The target is an ABM domain-containing protein from Actinomycetes. The site is a stretch of short helices and loops toward its C-terminal end, together with part of a strand near its N-terminus. The binder is a helical miniprotein of 93 residues.

Target sequence: MIRTILTFTPDPAAIEEIERIYAAGDVLAYSLEQTRALASELAVDIDDPEHPEIVVTALWPDEAAYQEWLDHPRRAAAAPGLPELVGPVGAARRYEVRQRVVKAEDQSVRHDV

Starting binder sequence: HELSEEEKRERRAEYAERFAEELPILEELLERLREKGVSDEEYEKYYRYYYFFKSMLFMLNNPGNANYFSLKGIENSYELAKEVASELRALVQ

The site centres on target residues Leu70 to Ala91, plus Leu6. The binder faces it with its second helix, its third helix and the loop connecting them. Every structure and every change in binding here is computed, not measured. Each design mutates the best binder so far, called the incumbent, and is compared with it.

## Design 1: positions 51 and 68

Would one expect Tyr51Lys + Tyr68Gln to bind less well than the incumbent? Yes, much weaker binding is predicted.

In the starting binder, Tyr51 of the second helix rests on target Pro80 and Gly81. Tyr68, in the loop, packs against target Leu6, Arg75 and Val89, and its backbone hydrogen-bonds to Arg75. The variant has no reliable pose. Losing aromatic surface may be the cause, but the mutations cannot be judged separately.

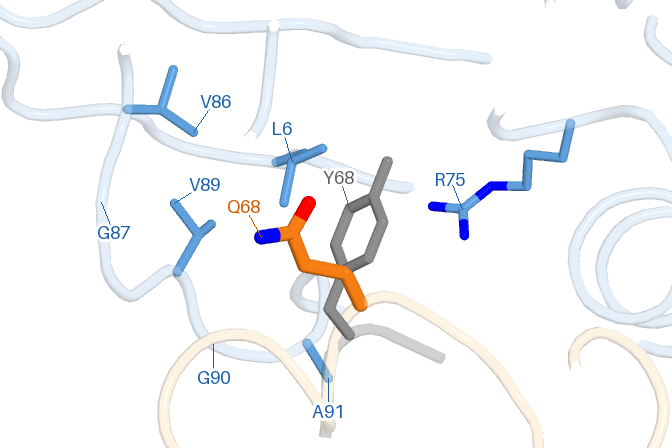
Tyr68Gln near target Leu6, Arg75 and Val89, with the old side chain gray, the new one orange and target residues blue. Throughout, dashed lines are the polar contacts of just the one model drawn; the text goes by what most predictions agree on, which may be fewer bonds.

## Design 2: positions 49 and 68

Is Tyr49Arg + Tyr68Val predicted to improve on the incumbent? No, it is a large step backward.

Tyr49, in the second helix, lies against target Arg74, so an arginine here could bring like charges together. Valine at 68 has far less reach than tyrosine. Either might hurt, though the complex is too uncertain to show new contacts.

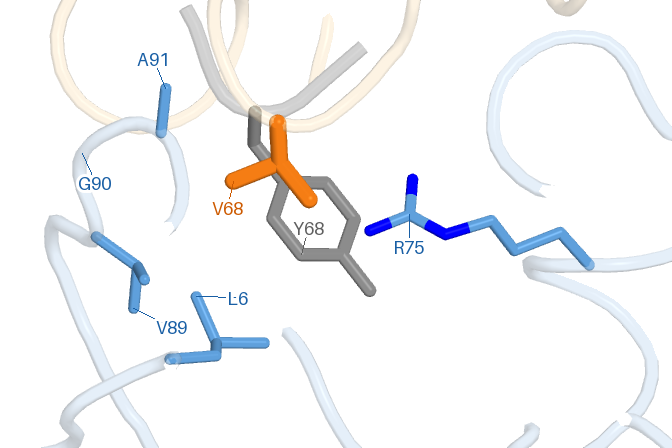
Tyr68Val with target Leu6, Arg75 and Val89.

## Design 3: positions 68 and 69

If Tyr68Phe + Phe69Trp were made, would predicted binding suffer? Yes, it is predicted to suffer.

Both loop positions stay aromatic, but Tyr68 loses its hydroxyl, and Phe69, which touches target Ala76, gives way to a larger ring system. No dependable pose emerges. Aromatic character alone seems insufficient for this pair.

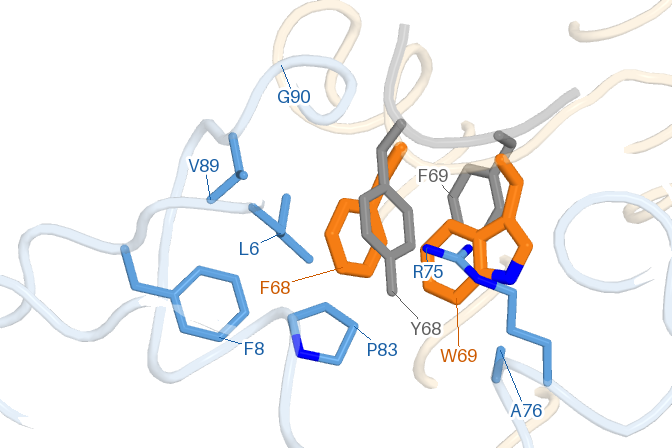
Tyr68Phe + Phe69Trp with target Leu6, Arg75, Ala76 and Val89.

## Design 4: positions 68 and 76

Is predicted binding worse or better with Tyr68Phe + Asn76Ala? Much worse.

Asn76, in the binder's third helix, hydrogen-bonds to the backbone of target Asp71 and packs against Pro73. Alanine's side chain cannot make that bond. The binder cannot be placed with confidence, and the missing amide and missing hydroxyl both remain suspects.

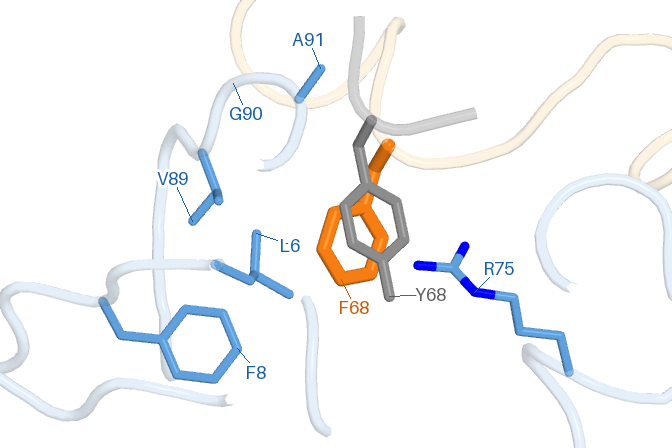
Tyr68Phe with target Leu6, Phe8, Arg75 and Val89.

## Design 5: positions 67 and 69

Is Asn67His + Phe69Arg favourable or unfavourable for binding? Strongly unfavourable, by prediction.

In the loop, Asn67 sits against target Gly90 and Phe69 against target Ala76. Histidine adds bulk, while arginine brings charge to a nonpolar contact. These are plausible costs, but there is no trustworthy pose to check them against.

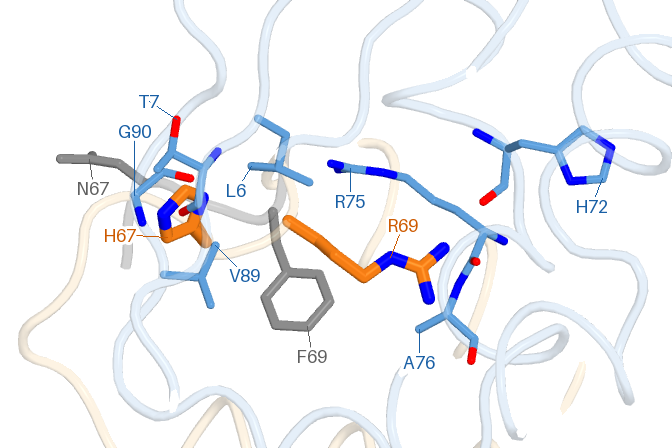
Asn67His + Phe69Arg laid onto the earlier design's pose, with target Arg75, Ala76 and Gly90.

## Design 6: position 70

Is Ser70His expected to bind less well than the incumbent? Yes, far weaker binding is predicted.

The binder's loop residue Ser70 nestles against target Leu70, hydrogen-bonding to its backbone and to target Asp71. This mutation alone leaves the binding pose uncertain. A histidine ring is probably too large to reproduce the close fit of a small hydroxyl.

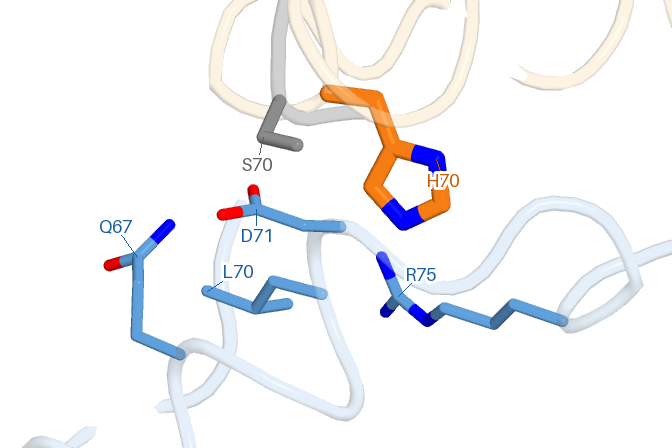
Ser70His laid onto the earlier design's pose, with target Gln67, Leu70, Asp71 and Arg75.

## Design 7: positions 65 and 67

Is Asn65Ser + Asn67Thr predicted to be an improvement? No, it falls far behind the incumbent.

Loop residue Asn65 hydrogen-bonds to the backbone of target Val89, and Asn67 touches target Gly90. The replacements are polar but shorter, so they may fail to reach or may reshape the loop. The modelled complex is too doubtful to say which.

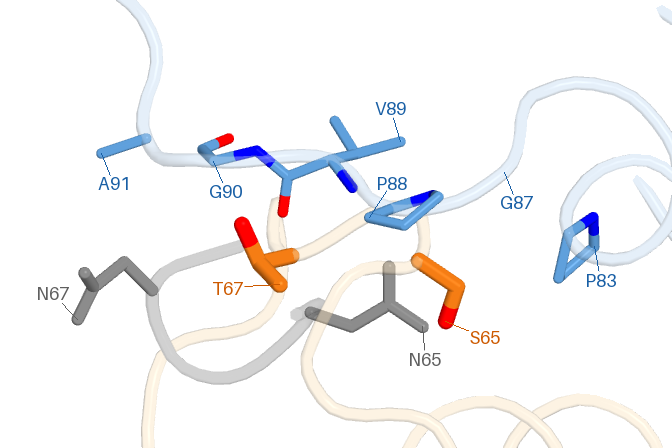
Asn65Ser + Asn67Thr laid onto the earlier design's pose, with target Pro88, Val89 and Gly90.

## Design 8: positions 58 and 72

Would binding be expected to suffer if Phe58Asp + Lys72Arg were made? Yes, a severe loss is predicted.

Phe58, in the second helix, covers target Pro83 and Glu84, while Lys72, in the third, lies against target Asp71. Arginine keeps the charge at 72, but aspartate at 58 would face another acid. Repulsion is a reasonable guess, with no reliable pose to support it.

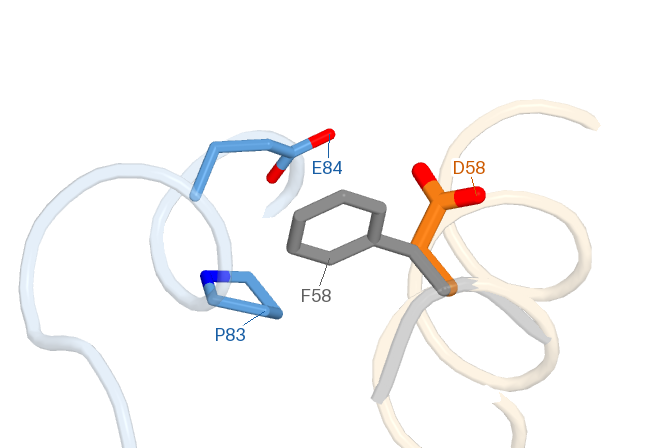
Phe58Asp laid onto the earlier design's pose, with target Pro83 and Glu84.

## Design 9: position 49

Is binding expected to be worse or better with Tyr49Asp? Much better.

Where tyrosine simply packed against target Arg74, aspartate forms a salt bridge with it. Binder Ser77 also gains packing on target Pro73, while binder Tyr51 and Ser55 slip away from target Gly81 and Pro83, respectively. Pairing opposite charges probably helps, though other side chains might suit Arg74 in other ways. Tyr49Asp is carried forward in the new incumbent.

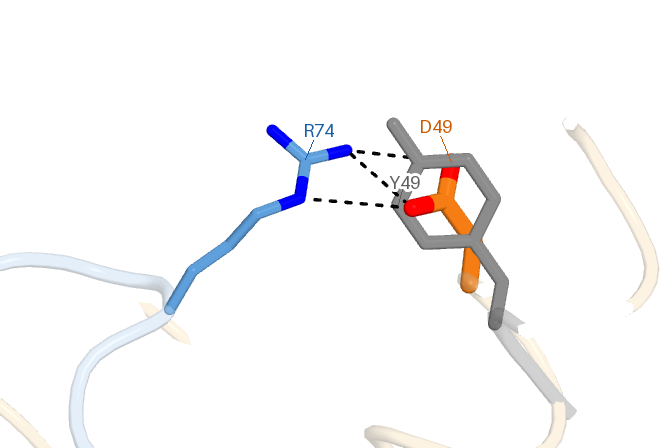
Tyr49Asp with target Arg74.

## Design 10: positions 56 and 65

Is Met56Val + Asn65Met favourable or unfavourable? It is predicted to be unfavourable.

Valine at 56, in the second helix, keeps methionine's contact with target Ala76. Met65 packs against target Val89 in place of asparagine's hydrogen bond. Binder Gly64 gains a backbone-to-backbone bond with Val89, but binder Tyr68 loses touch with it. The rearranged loop may fit less well, although a cost from Val56 is also possible.

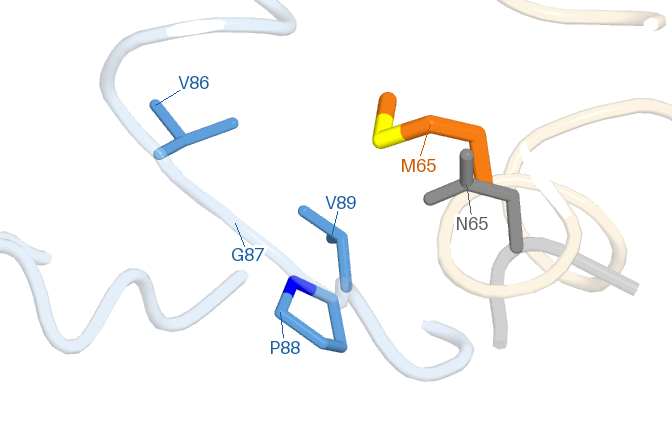
Asn65Met with target Gly87, Pro88 and Val89.

## Design 11: positions 49 and 68

Would one expect Asp49Arg + Tyr68Arg to bind less well than the incumbent? Yes, binding is expected to be much weaker.

Arginine at 49 cannot keep the salt bridge with target Arg74. At 68, it brings positive charge to the spot bordered by target Leu6, Val89 and Arg75. Both look like poor charge matches, and no credible pose is found.

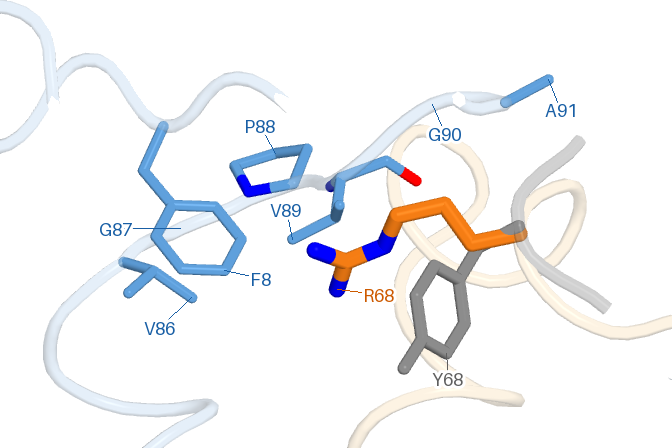
Tyr68Arg laid onto the earlier design's pose, with target Phe8, Val89 and Gly90.

## Design 12: position 68

Is Tyr68Gln on its own predicted to improve on the incumbent? No, it is a major step backward.

Glutamine keeps the backbone hydrogen bond to target Arg75 and still touches Val89, but it loses the packing against target Leu6 and Arg75. This isolates the tyrosine side chain as important, probably because it fills the space among these residues. Since phenylalanine appears only alongside other mutations, the hydroxyl's share is unresolved.

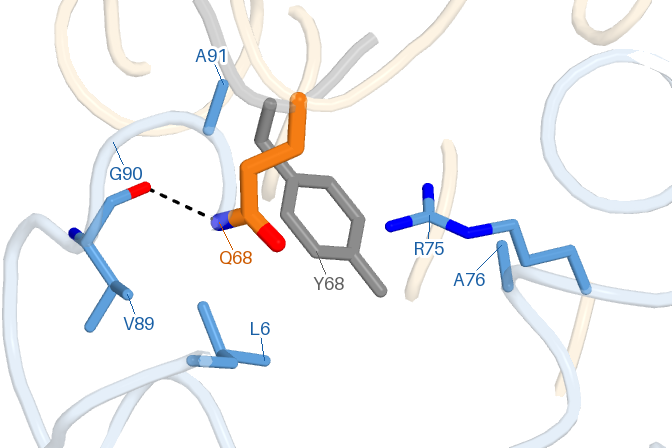
Tyr68Gln with target Leu6, Arg75 and Val89.

## Design 13: positions 49 and 69

If Asp49Ser + Phe69Met were made, would modelled binding suffer? Yes, badly, according to the prediction.

Ser49 only grazes target Arg74, and the salt bridge is gone. Met69 gives up phenylalanine's packing on target Ala76 and merely brushes Arg75. Both positions lose contact, so either could account for the decline.

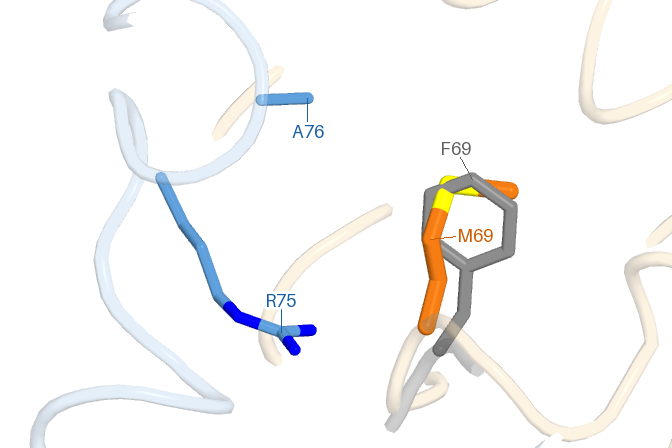
Phe69Met with target Arg75 and Ala76.

## Design 14: positions 55 and 58

Is predicted binding worse or better with Ser55Asp + Phe58Arg? Better.

Both positions lie in the second helix. Ser55 hardly reaches target Gly81, whereas aspartate hydrogen-bonds to its backbone and packs on Pro83. Arg58 gives up phenylalanine's contact with target Pro83 but stays against Glu84 and forms a salt bridge with it. Elsewhere, binder Tyr68 gains a hydrogen bond to the backbone of target Ala76, and binder Ser70 loses its bond to target Leu70.

Better polar pairing is the likely benefit. The mutations share the credit, and both enter the new incumbent.

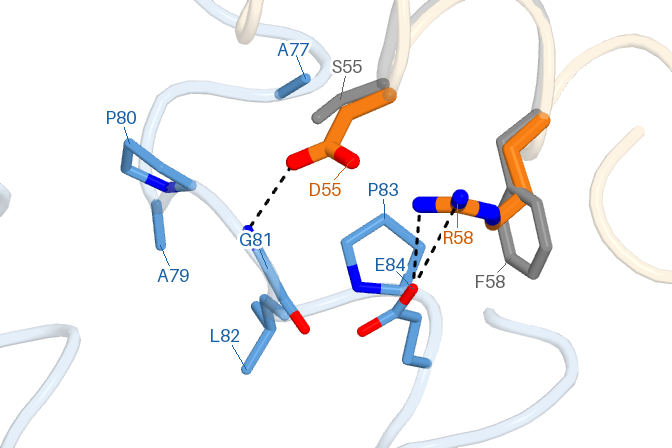
Ser55Asp + Phe58Arg with target Gly81, Pro83 and Glu84.

## Design 15: positions 58 and 62

Is Arg58His + Asn62Met favourable or unfavourable? The prediction is strongly unfavourable.

Histidine, shorter and mostly uncharged, loses the salt bridge and only skims target Pro83 and Glu84. In the loop, Met62 packs on target Gly87 and Pro88, where asparagine makes only faint contact with Pro88. Binder Ser70 regains its bond to target Leu70, while binder Tyr68 lets go of target Ala76. The added packing apparently fails to offset the losses.

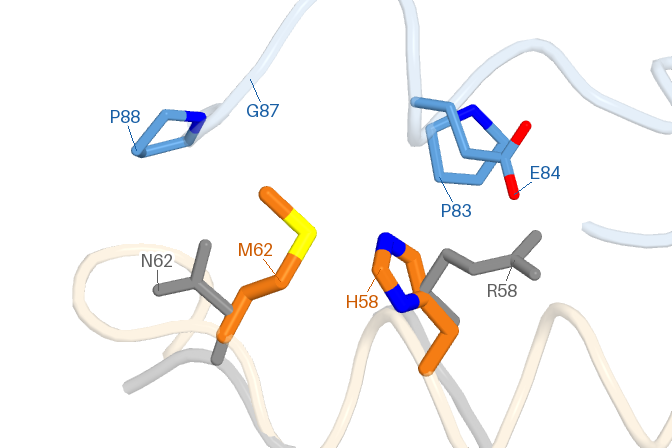
Arg58His + Asn62Met with target Pro83, Glu84, Gly87 and Pro88.

## Design 16: positions 49 and 76

Is Asp49Val + Asn76Lys expected to bind less well than the incumbent? Yes, a large drop is predicted.

Val49 makes no lasting contact with the target. Lys76 still touches target Pro73 but lacks the hydrogen bond to the Asp71 backbone. Binder Phe52 leaves target Arg74 for Ala76, which binder Tyr68 releases, and binder Tyr51 and Asn67 pick up target Gly81 and Ala91, respectively. The lost polar contacts probably outweigh this reshuffled packing.

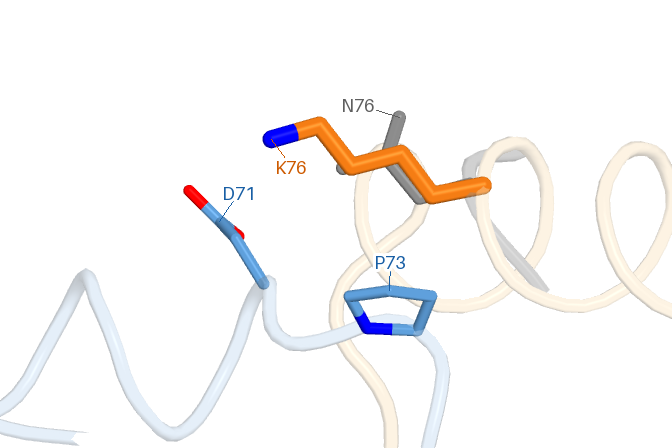
Asn76Lys with target Asp71 and Pro73.

## Design 17: positions 52 and 77

Is Phe52Gly + Ser77Thr predicted to be an improvement on the incumbent? Yes, it is an improvement.

Phe52, in the second helix, packs on target Arg74 and Ala77, while glycine scarcely touches target Ala76 and Ala77. Thr77, in the third helix, keeps serine's hydrogen bond to the backbone of target Pro73, without the packing. Binder Ser70 recovers its bond to target Leu70, but binder Met56 and Tyr68 lose contact with target Ala76.

These contacts, mostly losses, do not explain the gain. Both mutations are carried forward, with neither tested alone.

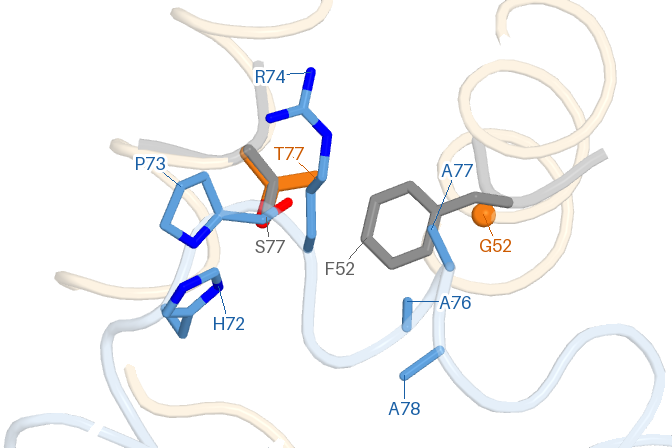
Phe52Gly + Ser77Thr with target Pro73, Arg74, Ala76 and Ala77.

## Design 18: positions 48 and 77

Would binding be expected to suffer with Arg48Tyr + Thr77Tyr? Yes, it is predicted to suffer greatly.

Arg48, in the second helix, hydrogen-bonds to the backbone of target Ala77 and Ala78, whereas tyrosine finds no stable contact. Tyr77 spreads over target Pro73, Ala76 and Ala77 but loses threonine's bond to the Pro73 backbone. Aromatic packing seems a poor exchange for these hydrogen bonds.

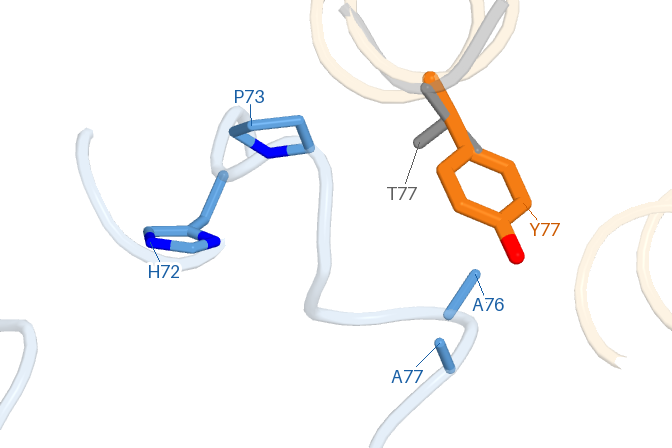
Thr77Tyr with target Pro73, Ala76 and Ala77.

## Design 19: positions 48 and 49

Is computed binding worse or better with Arg48Gln + Asp49Leu? Neither; it is predicted to be about the same.

Gln48 keeps the hydrogen bond to the backbone of target Ala77, though not to Ala78. Leu49 packs against target Arg74 without a salt bridge. Binder Tyr51 gains a hydrogen bond to target Glu84, while binder Asp55 comes close to that same negative charge.

The salt bridge is therefore dispensable in this setting. Leucine may compensate by maintaining contact with Arg74, which serine and valine largely lose. The incumbent stays.

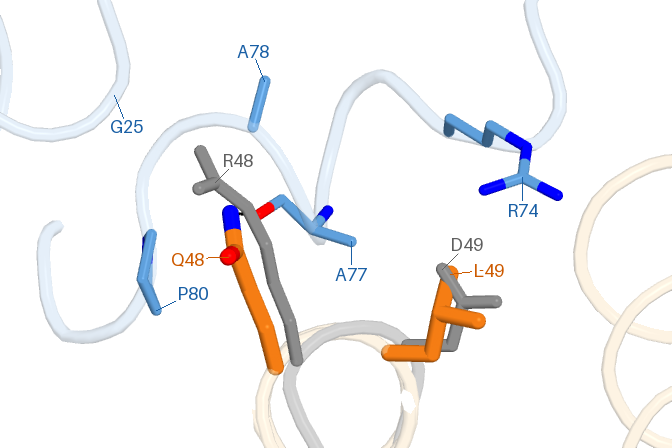
Arg48Gln + Asp49Leu with target Arg74, Ala77 and Ala78.

## The resulting binder

The best overall is design 17, which carries Tyr49Asp + Phe52Gly + Ser55Asp + Phe58Arg + Ser77Thr. It is predicted to bind far better than the starting binder, and its interface is modelled with confidence.

Final binder sequence: HELSEEEKRERRAEYAERFAEELPILEELLERLREKGVSDEEYEKYYRDYYGFKDMLRMLNNPGNANYFSLKGIENTYELAKEVASELRALVQ

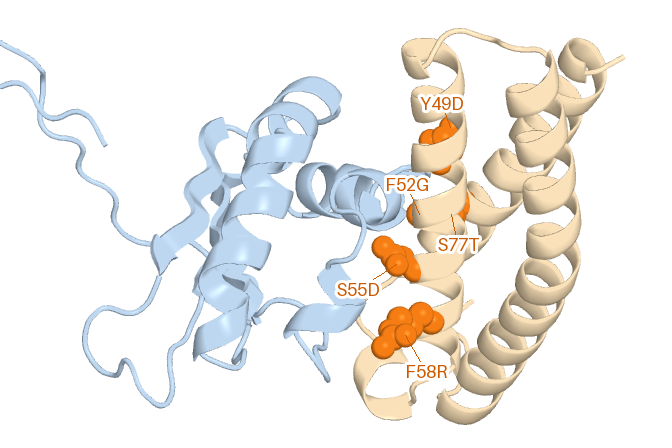
The whole final complex, with the target pale blue, the binder pale orange and the side chains that differ from the start as orange spheres.

## What this target wants

In the binder's loop, the predictions favour Tyr68 against target Leu6, Arg75 and Val89, and a small hydroxyl at 70 beside target Leu70 and Asp71. Single mutations support both. Paired mutations suggest also keeping Asn65 for the target's Val89 backbone and Phe69 for target Ala76.

On the second helix, they favour a side chain at 49 that engages target Arg74. Aspartate has the clearest support, and leucine is tolerated alongside Gln48. They also favour a hydrogen-bond donor at 48 for the backbone around target Ala77, and Asp55 with Arg58 facing target Gly81, Pro83 and Glu84. In the final model, Arg58 packs on Glu84 without the earlier salt bridge.

On the third helix, they favour Asn76 and a small hydroxyl at 77, which bond to the backbone of target Asp71 and Pro73, respectively. Thr77 is favoured together with Gly52, for reasons that remain unclear.

The predictions argue against replacing Tyr68 or putting a bulky ring at 70. More tentatively, since the evidence comes from pairs, they discourage arginine opposite target Arg74, aspartate at 58 opposite target Glu84, and trading hydrogen bonds to the target's backbone for extra bulk.